# Antibody variants against a molybdopterin synthase sulfur carrier subunit

The target was the molybdopterin synthase sulfur carrier subunit from Caldisericota.

Target sequence: MKLKVYGLFREKSGIEEVELAGANFLEILENLIKKAPMLKSDVFDENIKLKENVYLLNGRNINLLEGIETQVKDGDTITVFPIITGG

Starting Fv, with heavy (HC) and light (LC) chains each numbered sequentially: VH: QVQLVQSGAEVKKPGASVKVSCKASGYSGILNQDHWVRQAPGQGLEWMGRISELLDETKYAPRLQDRVTMTRDTSTSTVYMELSSLRSEDTAVYYCARLYRQRKPQKHYWGQGTTVTVSS VL: DVVMTQSPLSLPVTLGQPASISCKSSQSLVDSMGNTELNWFQQRPGQSPRRLIYEASNRASGVPDRFSGSGSGTDFTLKISRVEAEDVGVYYCMQDVELPDTFGQGTRLEIK

A model of the two together, with the target as the first chain:
């Protein structure tokens, strides 16, 4: 799967795009953190719960799908960036 | 399905140390937290601490922090709890538990328990 | 430390009748993300504990629907709508919002 990283996550990791393996969103995120450990506390909190960020599968927010258990397949594009709330 | 298998029962003298192992099967990721909980005979449950691979972090109950050490061996999927300077009040069944908070429903698995007896 | 107080500590119940166990915390169990981090555990005689309820009201996998959790803030209740013989054991509430994780004293449920 192709994973695209934007915003502060791109700045911290130096990753714009990376190929990752996984059958679901959780496995993809787990493999992202293995490759970019500097992002671990931005994606998971101290209780290893998923922090509120933007997680997209082919442009769709996973909150509208099956959440972190959303299944993925070859050819899918995953997008991850920090949530930016209006100020 | 995750299974947690703990090491066997131990009999120790006061002042000794004990190291209990907890081997996991069925999952090899980094998103789990492993907890240790003990139960003295006829008593309730007492949380001892947790270890997480993702955060490379250990947290201990303040009451035990000077005597407890938790470690992991990722190559064998095993976590360890070592309790030093044992006292008779450390006699208990020691449980490991593995928590996956990210799944829906959350997954929580327990080992079978390890009896540690501290006697003169 | 967050103190978890259960009542009653001993609960004799007639088969088929409802049971209710109270748990009070010394402070709010709502975390920074708005989740209520209150768990209920069952320990049958001679067995390891198992989780019945997480986040105050969510049943864990394989838990019968006669078990329900409710409450918010600092006051929580575990209910068993119709007690069965297999429900004998000790029930614990536990909070995992603040370290160290802490358990209630336990409620021993027995069939009278």
């Amino acid at each position: 799967m192709k994973l695209k990283v934007y915003g502060l996550f791109r700045e911290k990791s130096g990753i714009e795009e990376v190929e990752l393996a996984g059958a679901n969103f959780l496995e993809i995120l787990e493999n992202l953190i293995k490759k970019a450990p500097m992002l671990k506390s931005d994606v998971f909190d101290e209780n290893i719960k998923l922090k509120e960020n933007v997680y997209l599968l082919n442009g769709r927010n996973i909150n509208l799908l099956e959440g972190i258990e959303t299944q993925v397949k070859d050819g899918d594009t995953i997008t991850v960036f920090p949530i930016i709330t209006g100020g | 399905q995750v299974q947690l298998v703990q090491s066997g029962a131990e009999v120790k003298k006061p002042g000794a140390s004990v190291k209990v192992s907890c081997k996991a099967s069925g999952y090899s990721g980094i998103l789990n937290q492993d907890h240790w909980v003990r139960q003295a005979p006829g008593q309730g449950l007492e949380w001892m601490g947790r270890i997480s691979e993702l955060l490379d972090e250990t947290k201990y109950a303040p009451r035990l922090q000077d005597r407890v050490t938790m470690t992991r061996d990722t190559s064998t999927s095993t976590v360890y709890m070592e309790l030093s300077s044992l006292r008779s009040e450390d006699t208990a069944v020691y449980y490991c538990a593995r928590l996956y908070r990210q799944r829906k429903p959350q997954k929580h698995y327990w080992g079978q328990g390890t009896t540690v007896t501290v006697s003169s | 430390d967050v103190v978890m107080t259960q009542s009653p500590l001993s609960l004799p119940v007639t088969l088929g009748q409802p049971a209710s166990i109270s748990c009070k915390s010394s402070q709010s169990l709502v975390d920074s993300m708005g989740n209520t981090e209150l768990n209920w555990f069952q320990q049958r005689p001679g067995q390891s504990p198992r989780r019945l309820i997480y986040e105050a009201s969510n049943r864990a996998s394989g838990v019968p629907d006669r078990f329900s959790g409710s409450g918010s803030g600092t006051d929580f209740t575990l209910k068993i709508s119709r007690v069965e013989a297999e429900d004998v054991g000790v029930y614990y509430c536990m909070q995992d919002v603040e370290l160290p994780d802490t358990f209630g004293q336990g409620t021993r449920l027995e069939i009278k």

All structures and outcomes here were predicted by computation, and none was tested by experiment.

## HC L55→I

HC L55, in CDR-H2, rested against target E46 and I48 in the starting design, which served as the first template. With isoleucine there, the modelled interface deteriorated, and the mutation was dropped. No reliable binding pose emerged. Since the two side chains are equal in size and similarly hydrophobic, the likely problem was shape: isoleucine branches closer to the backbone.

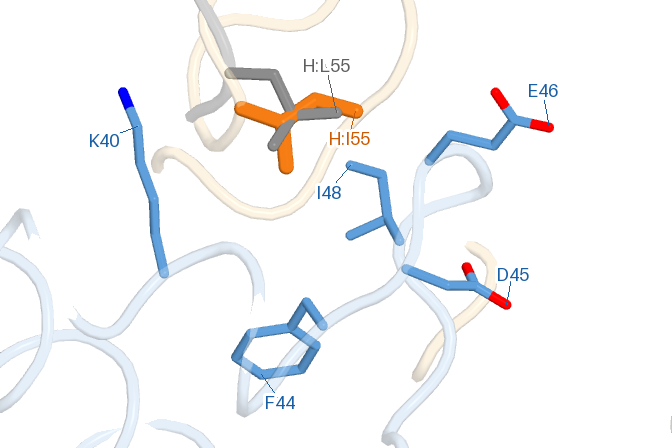
HC L55→I is shown near target K40, F44, D45, E46 and I48, with the old side chain gray, the new one orange and target residues blue. Dashes in these pictures mark polar contacts in a single prediction; the text goes by what most predictions agree on, which may be fewer bonds.

## HC I30→Y + HC L55→H

In CDR-H1, HC I30 lay against target E30 and K34, and its backbone hydrogen-bonded to that glutamate. This candidate replaced it with tyrosine and put histidine at HC 55, beside target E46 and I48. Predicted affinity was lower, so the template stayed. The complex could not be modelled confidently; tyrosine's bulk, histidine's polarity or both could have been responsible.

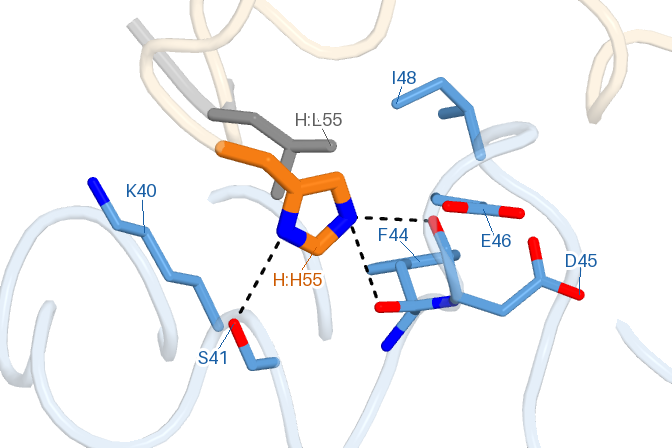
HC L55→H is shown with target K40, S41, F44, D45, E46 and I48.

## HC R50→H

HC R50, in CDR-H2, formed a hydrogen bond with target N47. Histidine gave lower predicted affinity and was not kept. The antibody's placement became uncertain, but a shorter, mostly uncharged side chain plausibly lacked arginine's reach toward the asparagine.

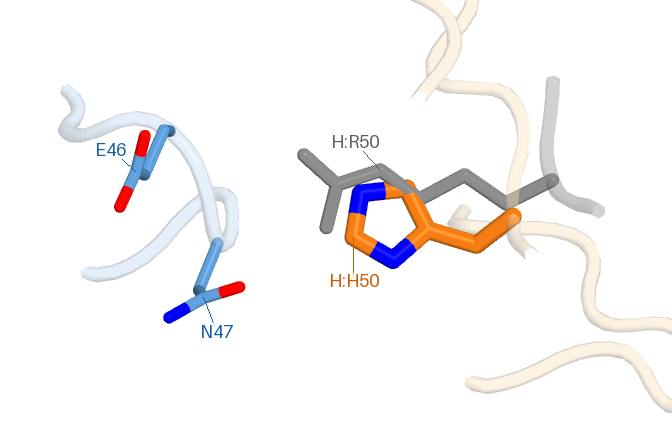
HC R50→H is shown beside target E46 and N47.

## HC S52→R

HC S52, also in CDR-H2, only grazed target I48. When it became arginine, the modelled interface deteriorated, and the template was retained. There was no trustworthy pose to inspect. A long, charged side chain may have been hard to accommodate beside the target's hydrophobic isoleucine.

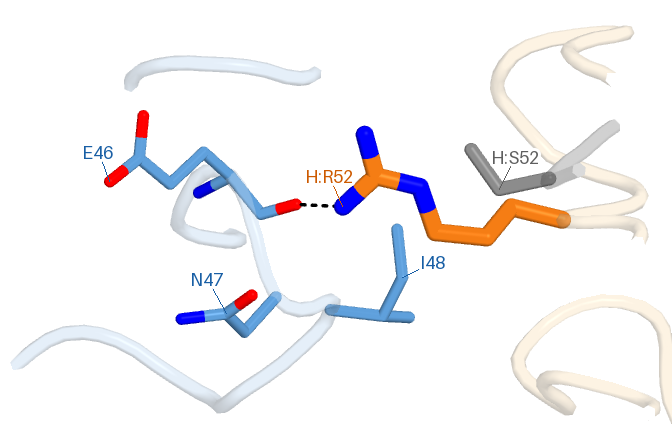
HC S52→R is shown near target E46, N47 and I48.

## HC L31→N

From CDR-H1, HC L31 nestled among target L26, E30, F44 and I48. The asparagine candidate had lower predicted affinity and was set aside. Its contacts could not be assigned with confidence. Asparagine is close to leucine in size, but its amide probably found too few hydrogen-bond partners on this largely nonpolar patch to repay the cost of shedding water.

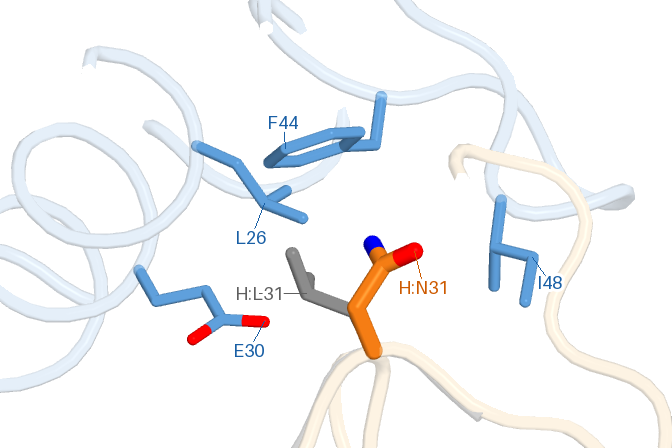
HC L31→N is shown among target L26, E30, F44 and I48.

## HC Y27→R + HC R101→K

HC Y27, in CDR-H1, hydrogen-bonded to target E30. HC R101, in CDR-H3, bonded to the backbone of target N47 and leaned on target N47 and K49, despite sharing the lysine's charge. With arginine and lysine in their respective places, the modelled interface deteriorated, and neither was kept. No dependable pose remained. Lysine preserves charge but lacks arginine's flat array of hydrogen-bond donors, which may have mattered, although the two mutations' effects could not be separated.

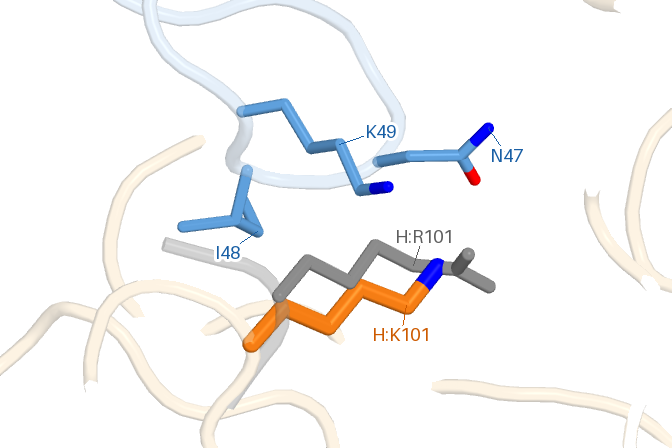
HC R101→K is shown with target N47, I48 and K49.

## LC E37→L

LC E37, in CDR-L1, made a salt bridge with target K49. Leucine left predicted affinity about the same, and the template kept its glutamate. The new residue merely brushed target N47. Elsewhere, HC L54 lost contact with target K40, and HC R101 no longer sat close to the like charge of target K49. Reduced repulsion may have offset the missing bridge.

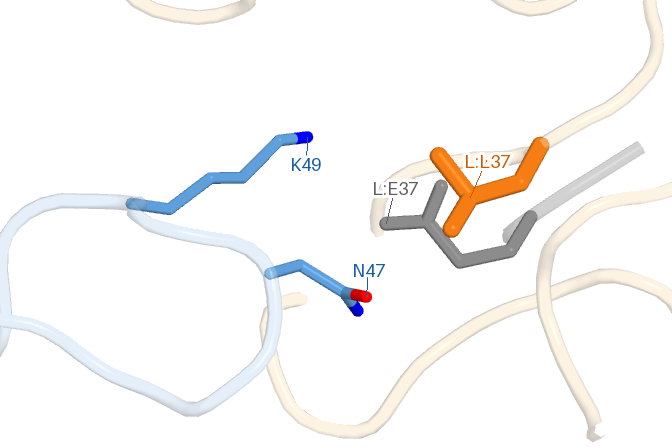
LC E37→L is shown near target N47 and K49.

## LC D96→S

LC D96, in CDR-L3, had no consistent contact with the target. The modelled interface was about as good with serine, which was not adopted. Serine made no lasting contact either, probably explaining why removing the charge mattered little. HC S52 settled against target I48, while HC R103 lost its contact with target L26.

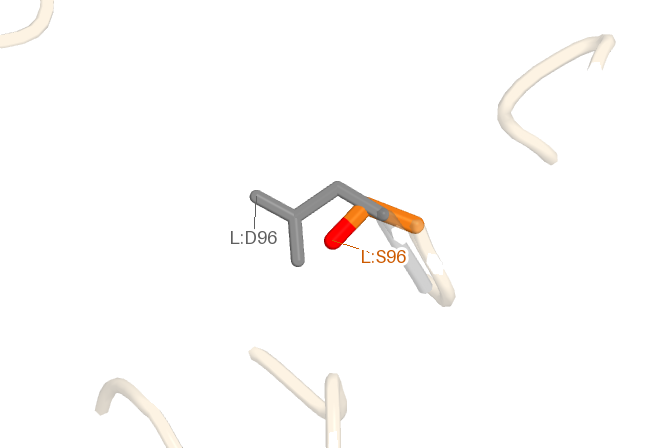
LC D96→S is shown with no target residue close enough to draw.

## HC Y27→N

This candidate changed only HC Y27, the tyrosine bonded to target E30, to asparagine. Predicted affinity was essentially unchanged, and so the template stood. Asparagine did not steadily engage the target, and HC L54 lost contact with target K40. The tyrosine's hydrogen bond apparently contributed little, as often happens where water can take over.

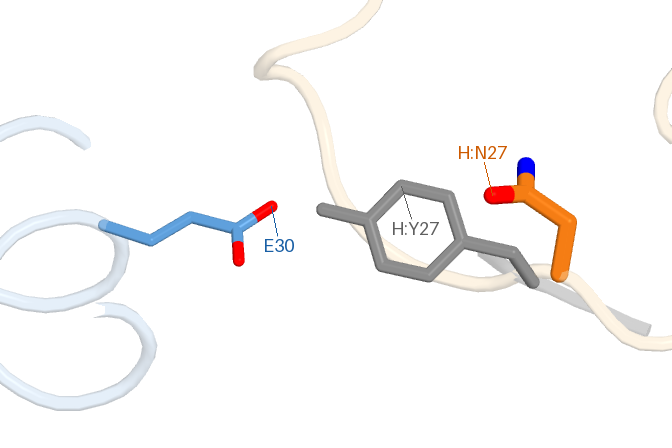
HC Y27→N is shown with target E30.

## HC R50→N + HC R101→H

Both arginines hydrogen-bonded to target N47, with HC R101 reaching its backbone and also touching target K49. Replacing them with asparagine and histidine lowered predicted affinity, and the pair was discarded. The prediction gave no convincing arrangement. Shorter side chains may have left this target loop unsupported, though neither mutation could be blamed individually.

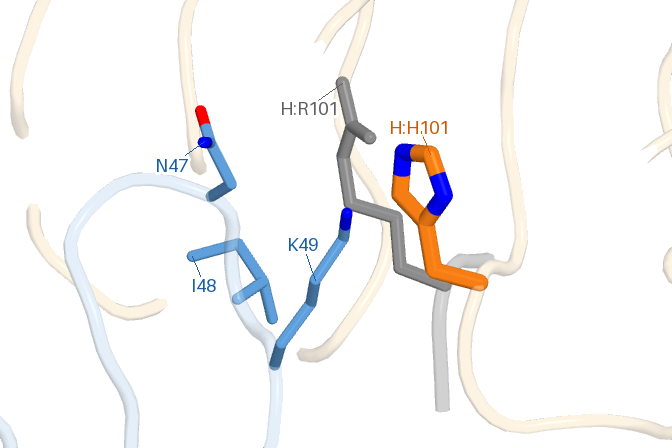
HC R101→H is shown beside target N47, I48 and K49.

## HC L55→F

Here HC L55, still resting on target E46 and I48, became phenylalanine. The modelled interface improved, and this candidate became the template. The ring kept both contacts and extended across target K40, S41, F44 and D45, although HC Q102 stopped packing against target I48. A broad, nonpolar face probably covered this helix and adjoining loop better than leucine or isoleucine could. Histidine, tried only in a pair, offered a smaller and more polar ring.

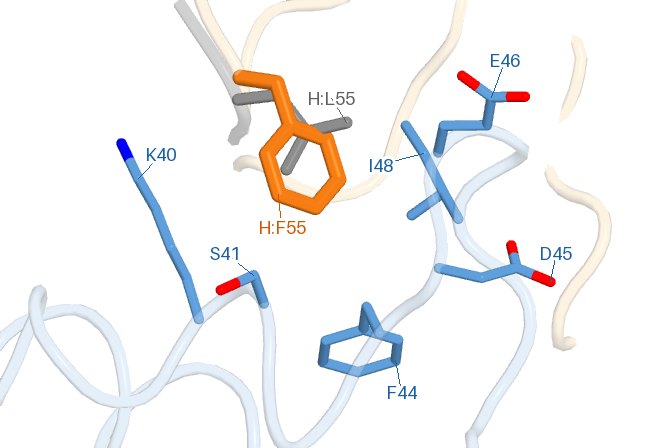
HC L55→F is shown with target K40, S41, F44, D45, E46 and I48.

## HC G29→S

HC G29, in CDR-H1, made only glancing contact with target E30. Predicted affinity was higher with serine, which joined the template. It hydrogen-bonded to that glutamate, and the gain likely came from offering the carboxylate a donor while adding little bulk. Meanwhile, LC M33 gained contact with target K49, and HC F55 lost contact with target E46.

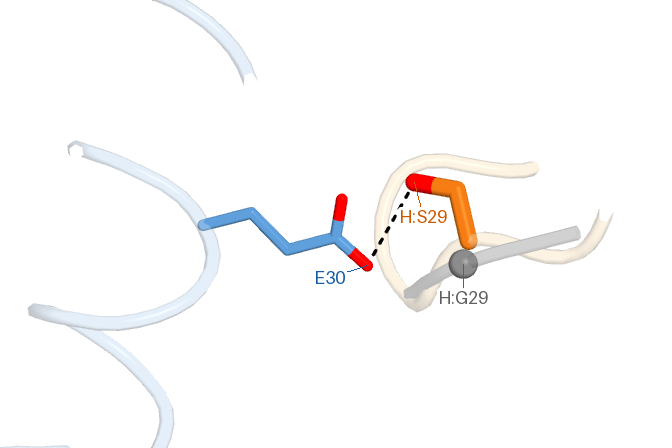
HC G29→S is shown beside target E30.

## HC Q33→L + HC K104→R

HC Q33, in CDR-H1, had initially bonded to the backbone of target E46, but now only skimmed target E46, N47 and I48. In CDR-H3, the backbone of HC K104 hydrogen-bonded to target E69. Changing them to leucine and arginine improved the modelled interface, and both mutations were carried forward.

HC L33 packed against target I48, and HC R104 against target E69. HC F55 regained target E46, while HC R101 lost its packing on target N47 and again approached the positive charge of target K49. That lysine lost its contact with LC M33 and a salt bridge with LC E55. Better hydrophobic coverage of target I48 was a plausible benefit, but neither mutation was tested alone.

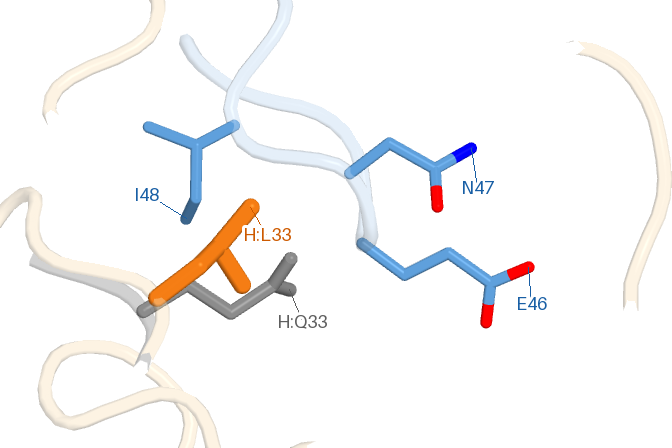
HC Q33→L is shown near target E46, N47 and I48.

## HC S29→N

HC S29, hydrogen-bonded to target E30, was exchanged for asparagine. Predicted affinity fell, so serine stayed. Asparagine still made the bond and also pressed against the glutamate, while HC R104 lost its packing on target E69. The local contacts did not explain the decline, though the site may have preferred a smaller donor.

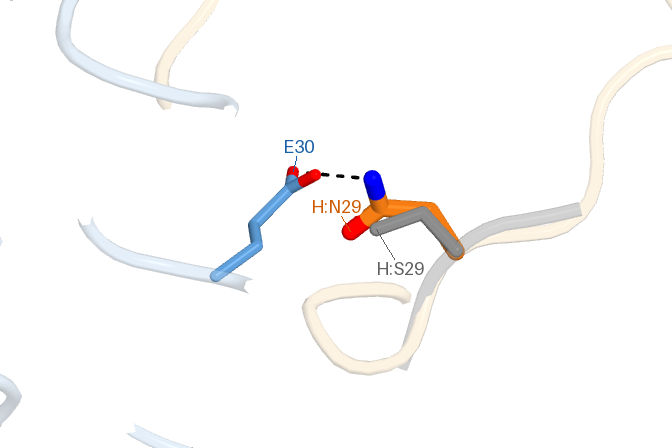
HC S29→N is shown beside target E30.

## HC Q102→A

HC Q102, in CDR-H3, lay against target L26, F44 and I68 and hydrogen-bonded to the backbone of target I48. Trimming it to alanine raised predicted affinity and gave a new template. Alanine touched those residues only lightly. HC R101 regained its packing on target N47, whereas HC F55 lost its packing on target F44, as did HC R104 on target E69. The contacts alone did not account for the gain; perhaps a polar amide had been costly to fit among hydrophobic neighbors.

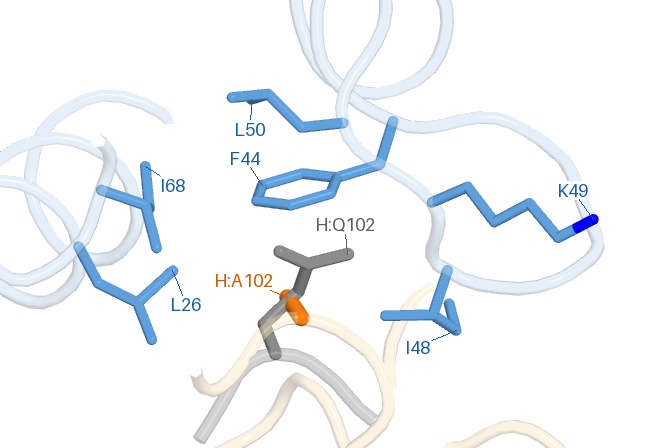
HC Q102→A is shown with target L26, F44, I48, K49, L50 and I68.

## HC G29→S + HC Q33→L + HC L55→F + HC Q102→A + HC K104→R

The best design overall combined these mutations. Its complex was modelled confidently, and its predicted affinity was far higher than that of the starting design.

Final sequence: VH: QVQLVQSGAEVKKPGASVKVSCKASGYSSILNLDHWVRQAPGQGLEWMGRISELFDETKYAPRLQDRVTMTRDTSTSTVYMELSSLRSEDTAVYYCARLYRARRPQKHYWGQGTTVTVSS VL: DVVMTQSPLSLPVTLGQPASISCKSSQSLVDSMGNTELNWFQQRPGQSPRRLIYEASNRASGVPDRFSGSGSGTDFTLKISRVEAEDVGVYYCMQDVELPDTFGQGTRLEIK

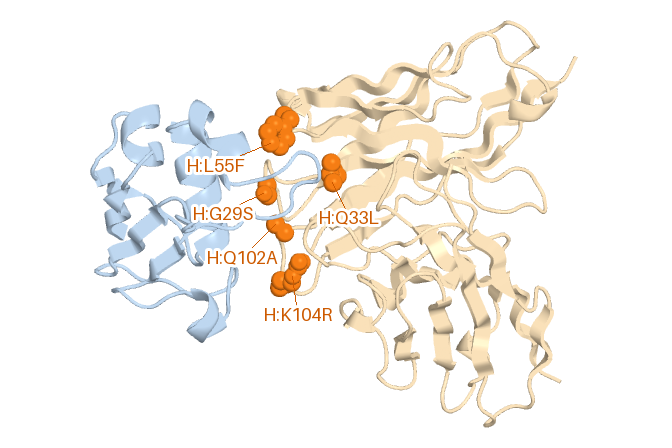
The whole final complex is shown with the target pale blue, the binder pale orange and side chains that differ from the start as orange spheres.

## What this target wanted from a binder

The predictions favored hydrophobic coverage around target L26, F44 and I48, supplied by HC L31, L33 and L54, with the ring of HC F55 extending toward target K40 and S41. They preferred small residues at two sites: alanine at HC 102, and serine at HC 29, which joined the backbone of HC I30 in bonding to target E30.

Around this core, the favored design kept arginines at HC 50 and 101 as long hydrogen-bond donors to target N47. Salt bridges linked HC K59 to target E46, HC R103 to target E69, and LC D31 and E37 to target K49. HC R104 also bonded to target E69 through its backbone. LC 37, LC 96 and HC 27 each tolerated the one substitution tried there alone.

The predictions argued against asparagine at HC 29 or 31, histidine at HC 50, arginine at HC 52 and isoleucine at HC 55. Replacing HC I30 or R101 also looked risky, although that evidence came only from paired mutations.